Engineer: The target is Dual OB-containing domain-containing protein, from bacteria.

Target sequence: MAYVKRIVCLANSCKPRGRCIAGKEMLATGEYGGWIRAVSARSTAEVSLFECEYRDGTIPVLMDIIDVPMRFAAPQDHQTENHVIDIGRWMKRGRLSWDELEELCEQPESIWINSDHTNQGQYDCISREEAATLGNSLMLIHKKDFTVEVTSRIWDGVRSRTYRGKFDHNGAHYNLSVTDPVVRDVFQEHKEGDYPLKDVYLCISLTEPYKEDGRCHKLVAAVIGNPPLRA

Starting nanobody, numbered sequentially along its chain: QVQLVESGGGLVQPGGSLRLSCAASGFTFDEYIMNWVRQPPGKGLEWVSDIMGKRQFKTYVDSVEGRFTIIRDNDKKMVYLQMTSLKTEDTAVYYCAKDAFTNGELVLQHEGQGTQVTVSS

Backbone model:
Amino acid sequence: MAYVKRIVCLANSCKPRGRCIAGKEMLATGEYGGWIRAVSARSTAEVSLFECEYRDGTIPVLMDIIDVPMRFAAPQDHQTENHVIDIGRWMKRGRLSWDELEELCEQPESIWINSDHTNQGQYDCISREEAATLGNSLMLIHKKDFTVEVTSRIWDGVRSRTYRGKFDHNGAHYNLSVTDPVVRDVFQEHKEGDYPLKDVYLCISLTEPYKEDGRCHKLVAAVIGNPPLRA
Amino acid sequence: QVQLVESGGGLVQPGGSLRLSCAASGFTFDEYIMNWVRQPPGKGLEWVSDIMGKRQFKTYVDSVEGRFTIIRDNDKKMVYLQMTSLKTEDTAVYYCAKDAFTNGELVLQHEGQGTQVTVSS
């Protein structure tokens, strides 16, 4: 049976063919529920720009409160938060205020399991077997200090830029890939280097296993500041 | 059985104020979002505002933001719409609604007779 989920948009990251949009449910009582990841029924699960478009032609941004038409819950391994979207316009209902974000935060001891890393990162991935022991793939945390690391690489003669997020949490240092398109837009013309940000909320996601290495990666899917980051 | 009874409409001049009321019965009031929806003359339904049940988070369509305030009293099972700075385009029949959307479409499932608001010189 079709239904509507009201969510606070806490992630809207770019994918090759669409968007990864996630947030926390606002229950009819006004209490917050769990995480919702909006997915399509296509094999890639990505939501197209057309599918998430509001009536006025704009798309969701972080902190938007959205009514999303849904068909059914579709948990997939550790990504237990997945709901398949239905046909219908997404409806913007308002925006969450900065002061409400702390209530939405999780208080994890660690960002899932700290067992592995890529060559460029720190504690930024885990095995498929480890991920299978988990029951979630999204969290919101508050960090007083967060650093965006901008580097450039030349790949087959083409310069590309990479963005990583560095922060400490409960005595562990993390270096994770950043997939928030606003971070890319803000920093795309900046020199390589470290750019400190103060007092931000981070949406961290845990991926399905990558084809390249078979591991599940921890990504900073959103960096939420006040004032909001702008290009 | 769900009942919603709207009242408080009337004729006002532009810039004036009105307070609409909705008396609700037949359901667990504080577990539902309550809505105001309006129908301008010769047009379809337009969603105006809603308010969540216990933690009373409020939302508004852009055209009324800053002018209208939705208020809920769970003890009395009442919803109000405080309207100020009224404009001629606010002229409509106003309904309160318990469930306002099905599959992204605005549908009144349990409607009263509504209350007429006319903003005119």

Analyst: All the structures and binding effects here are computed predictions, not laboratory measurements.

Engineer: Is predicted binding to the target worse or better with the binder edit T59A?

Analyst: Far better, so the edit is carried forward. Binder Thr59, just past the CDR2 loop, rests against Arg93 on a target strand, and alanine keeps that contact. The smaller side chain may fit more easily and avoid burying a hydroxyl, though the contacts alone don't explain so large a gain.

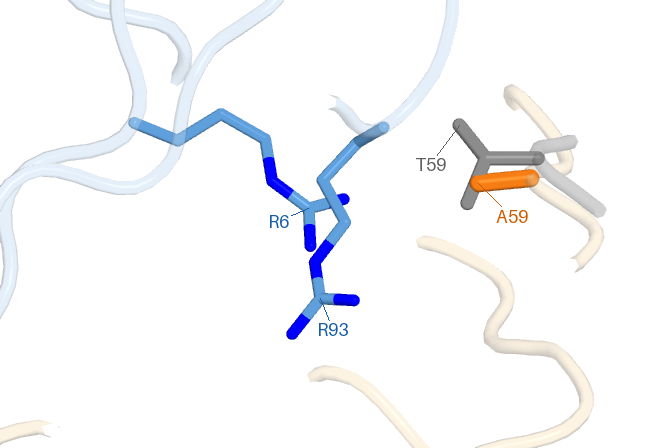
T59A near target Arg6 and Arg93, with the old side chain gray, the new one orange and target residues blue. Dashes in these pictures mark polar contacts in a single prediction; the discussion ignores those that don't recur across predictions.

Engineer: Would adding M52T likely compromise the binder's hold on the target?

Analyst: Unlikely; the hold is predicted to tighten. In CDR2, Met52 touches target Arg6, Met26, Ala28 and Gly30, whereas threonine meets only the loop residues Ala28 and Gly30. Its neighbors also adjust: binder Arg55 trades target Glu31 for Tyr32, and binder Phe57 trades target Gly30 and Glu100 for Ile65 and Arg93. A compact, branched residue may let them settle better. With T59A and M52T, this becomes the best design so far.

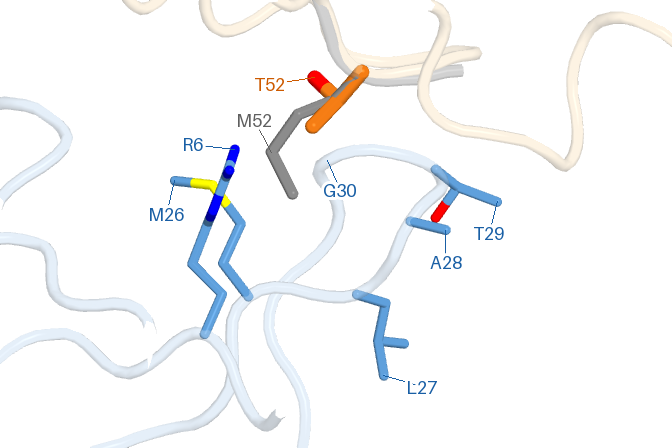
M52T beside target Arg6 and the stretch from Met26 to Gly30.

Engineer: Does R55S raise, lower or preserve predicted binding?

Analyst: It lowers it sharply. Binder Arg55, in CDR2, forms salt bridges with Glu100 and Glu103 in a helical part of the target. It also lies against target Gly30 and Tyr32 and shares a backbone hydrogen bond with target Thr29. The serine candidate has no reliable modelled placement, plausibly because a short, neutral side chain cannot pair with those glutamates.

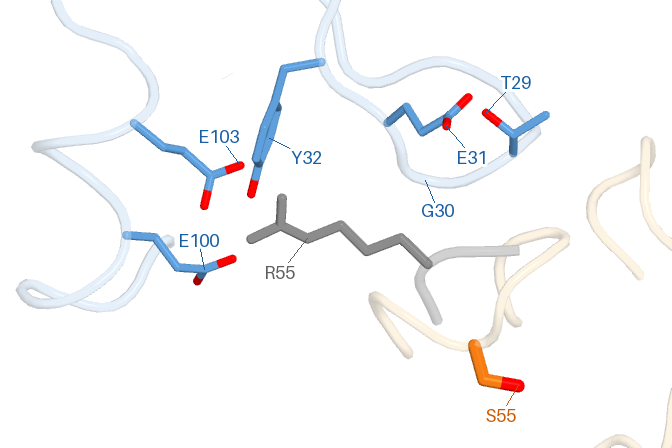
R55S laid onto the earlier design's pose, near target Thr29, Tyr32, Glu100 and Glu103.

Engineer: Does F57I reduce predicted affinity relative to the best design so far?

Analyst: Yes, greatly. The binder's Phe57, also in CDR2, covers Met26, Ile65 and Arg93 on the target's strands. Isoleucine keeps target Met26 and picks up Gly30 but loses Ile65 and Arg93. Binder Arg55 also shifts from target Tyr32 to Glu31 and loses its salt bridge to Glu100. This patch seems to need the breadth of an aromatic ring, so Phe57 stays.

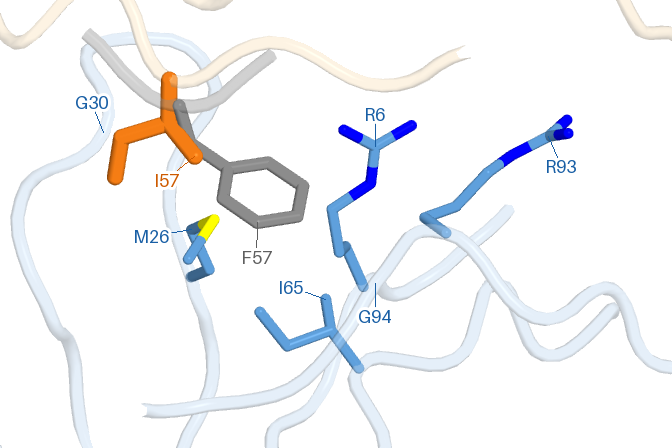
F57I among target Met26, Gly30, Ile65 and Arg93.

Engineer: Judge the R55H candidate: does modelled binding drop?

Analyst: Yes, it drops steeply. No trustworthy arrangement of the complex emerges, so histidine's contacts are unknown. It is shorter than arginine and mostly uncharged at neutral pH, which probably leaves it unable to replace the salt bridges to target Glu100 and Glu103.

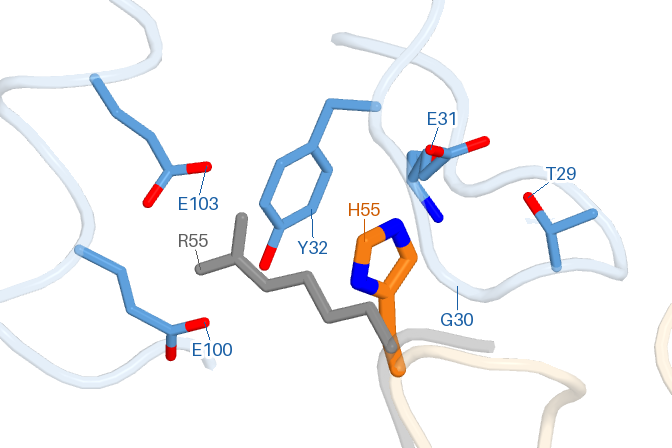
R55H overlaid on the earlier design's pose, with target Gly30, Tyr32, Glu100 and Glu103.

Engineer: Is binding expected to be worse or better with G53I?

Analyst: Far worse. Binder Gly53 holds CDR2 against the target loop through a backbone-to-backbone hydrogen bond with Ala28. With isoleucine, the binder cannot be placed with confidence. Glycine allows close approach and unusual backbone angles, and a bulky branched side chain could interfere with either.

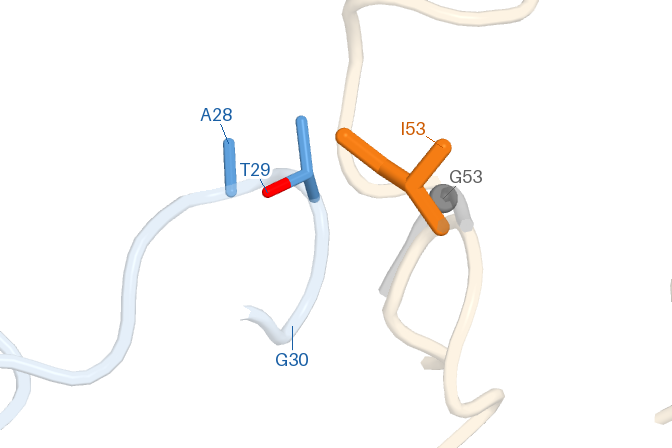
G53I laid onto the earlier design's pose, beside target Ala28, Thr29 and Gly30.

Engineer: Would D50E likely compromise the hold on the target?

Analyst: Yes, the predicted hold weakens. Binder Asp50, at the base of CDR2, makes a salt bridge with target Arg6 while sitting near the like-charged target Asp67. Glutamate bridges to both Arg6 and Arg93 on the target, but binder Ala59 loses its contact with Arg93. The longer acid may draw that arginine away from useful packing, at a cost the added salt bridge doesn't repay.

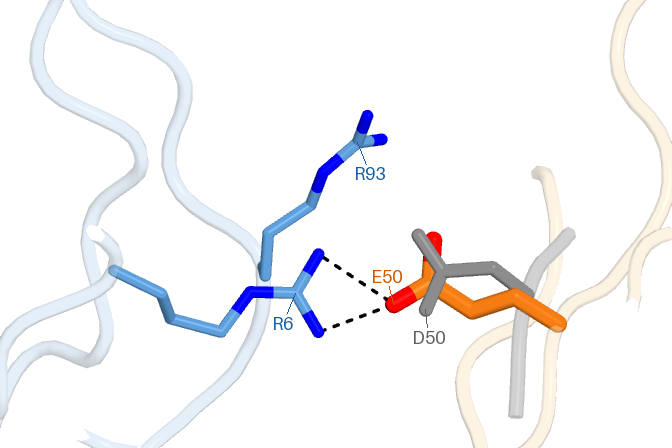
D50E with target Arg6 and Arg93.

Engineer: Does I33W raise, lower or preserve computed binding?

Analyst: It lowers it. Ile33, in the binder's CDR1, leans on target Ala28. Tryptophan keeps that contact and reaches target Arg6, but binder Arg55 moves from target Tyr32 to Glu31 and gives up its salt bridge with Glu100. The large ring may nudge the rest of the interface out of position.

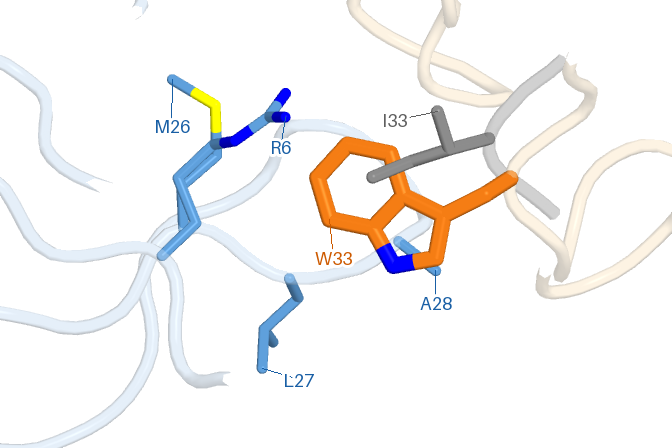
I33W near target Arg6, Met26, Leu27 and Ala28.

Engineer: Does R55K reduce the binder's predicted affinity?

Analyst: No, it leaves it about as it is. Lysine lacks arginine's contact with target Tyr32, but retains the backbone bond to Thr29, the packing against Gly30 and the salt bridges to Glu100 and Glu103. Set beside serine and histidine, this suggests that a positive charge on a long side chain is what counts. The best design so far keeps Arg55.

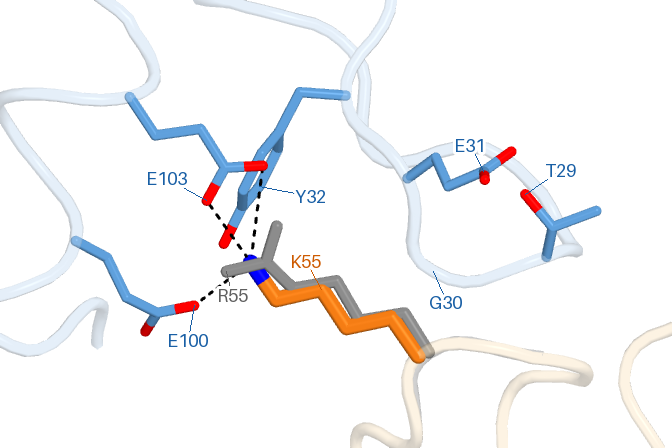
R55K with target Thr29, Gly30, Tyr32, Glu100 and Glu103.

Engineer: Judge the I33L candidate: does predicted binding drop?

Analyst: No, it holds roughly steady. Leucine sits against target Ala28 as isoleucine does, although binder Arg55 loses touch with target Tyr32. A nonpolar side chain of the same size appears to serve about equally well, and the edit is not carried forward.

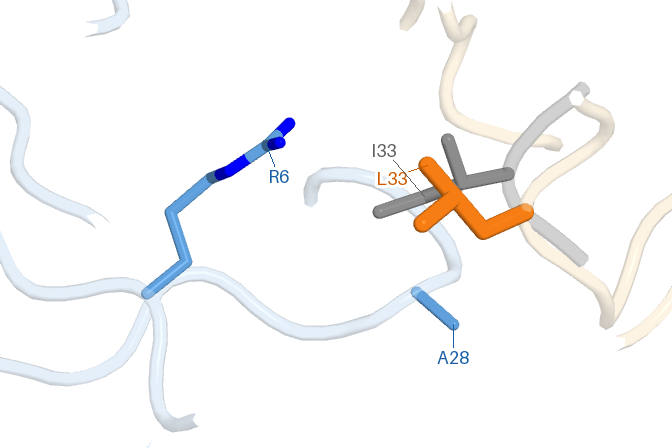
I33L beside target Arg6 and Ala28.

Engineer: Is modelled binding worse or better with N103D?

Analyst: Worse. Binder Asn103, in CDR3, only grazes target Ala2, and aspartate just brushes target Met1 and Ala2. Elsewhere, binder Arg55 swaps target Tyr32 for Glu31 and loses the Glu100 salt bridge. A negative charge may be unwelcome at this edge, but the faint local contacts offer no clear reason.

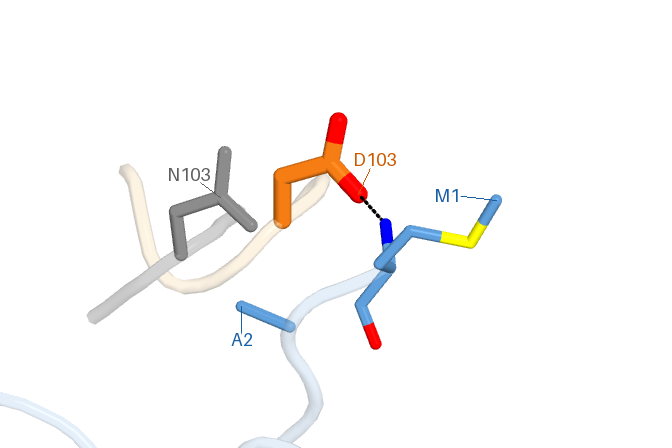
N103D near target Met1 and Ala2.

Engineer: Would T52S likely compromise the binder's hold?

Analyst: Yes, the predicted loss is severe. Binder Thr52 nestles against target Ala28 and Gly30, while the serine candidate yields no dependable bound structure. Serine keeps the hydroxyl but lacks threonine's methyl group, which may fill space against the target loop or steady CDR2. Since methionine also trails threonine, the position seems to need a close fit.

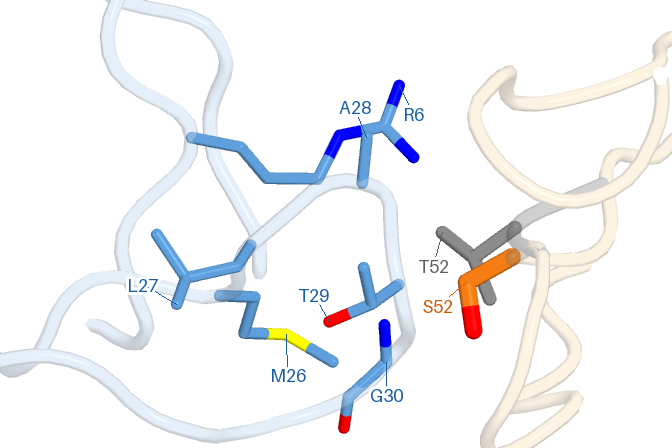
T52S overlaid on the earlier design's pose, with target Arg6, Met26, Ala28 and Gly30.

Engineer: Does N103S raise, lower or preserve predicted binding?

Analyst: It raises it, and the edit joins T59A and M52T in the best design so far. Like asparagine, serine makes only glancing contact with target Ala2, but nearby binder Phe101 now rests on Met91 in a target strand. The benefit may be indirect, with a small, neutral residue letting CDR3 bring that ring into place.

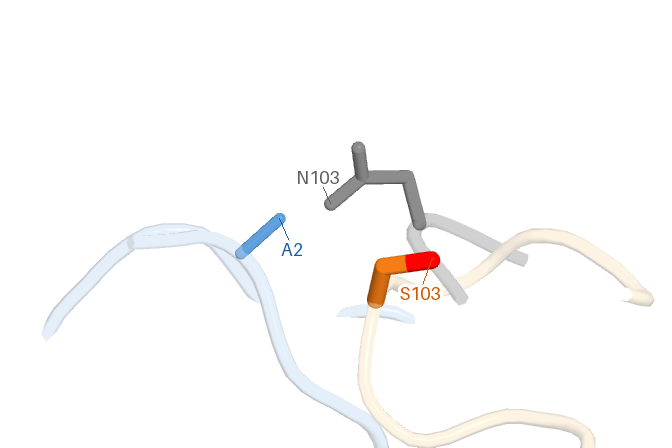
N103S beside target Ala2.

Engineer: On that design, does I33T reduce the expected affinity?

Analyst: Yes, it reduces it, so Ile33 stays. Threonine replaces isoleucine's packing against target Ala28 with a hydrogen bond to that residue's backbone, and binder Phe101 loses target Met91. The polar bond apparently fails to make up for the lost packing. Together with leucine and tryptophan, this points to a preference for a medium-sized nonpolar residue.

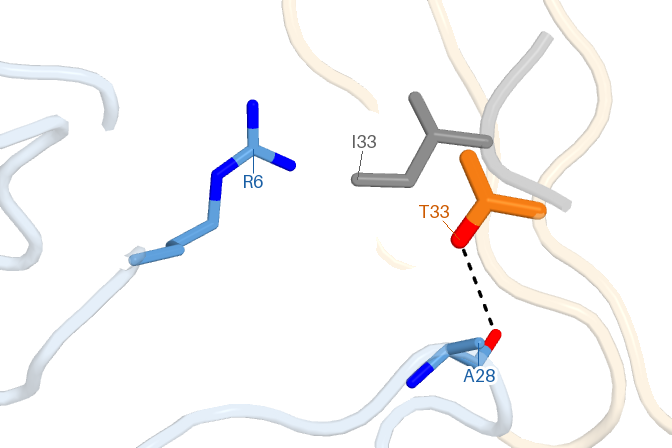
I33T with target Arg6 and Ala28.

Engineer: Which candidate ranks best overall?

Analyst: The one combining M52T, T59A and N103S. It is predicted to bind far better than the starting nanobody, and its interface is modelled with confidence.

Its sequence: QVQLVESGGGLVQPGGSLRLSCAASGFTFDEYIMNWVRQPPGKGLEWVSDITGKRQFKAYVDSVEGRFTIIRDNDKKMVYLQMTSLKTEDTAVYYCAKDAFTSGELVLQHEGQGTQVTVSS

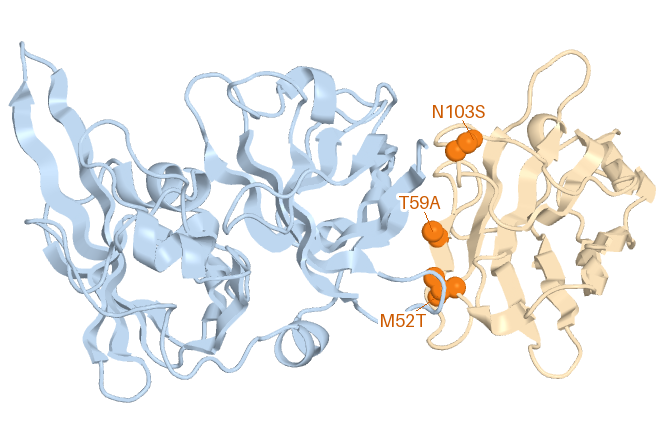
The whole final complex, with the target pale blue, the binder pale orange and the side chains changed by M52T, T59A and N103S as orange spheres.

Engineer: What does this target want from a binder?

Analyst: The predictions favor a CDR2 that hugs the target loop, with backbone hydrogen bonds from binder Gly53 to target Ala28 and from binder Lys54 and Arg55 to target Thr29. They favor arginine or lysine at binder position 55 to reach target Glu100 and Glu103, and aspartate at binder position 50 to pair with target Arg6.

For packing, they favor binder Phe57 across target Met26, Ile65 and Arg93, with threonine at binder position 52 and isoleucine or leucine at 33 against target Ala28. Small residues do well elsewhere on the binder: alanine at 59 and serine at 103. Binder Trp47 and Phe101 meet target Arg93 and Met91 respectively, though no edit tests them.

On the binder, the predictions argue against bulk at 53, a short or neutral residue at 55, trading the ring at 57 for isoleucine, and methionine or serine at 52. They also disfavor threonine at 59, aspartate at 103, glutamate at 50, and tryptophan or threonine at 33. An added contact, even a salt bridge or hydrogen bond, can come with weaker predicted binding when other contacts are lost.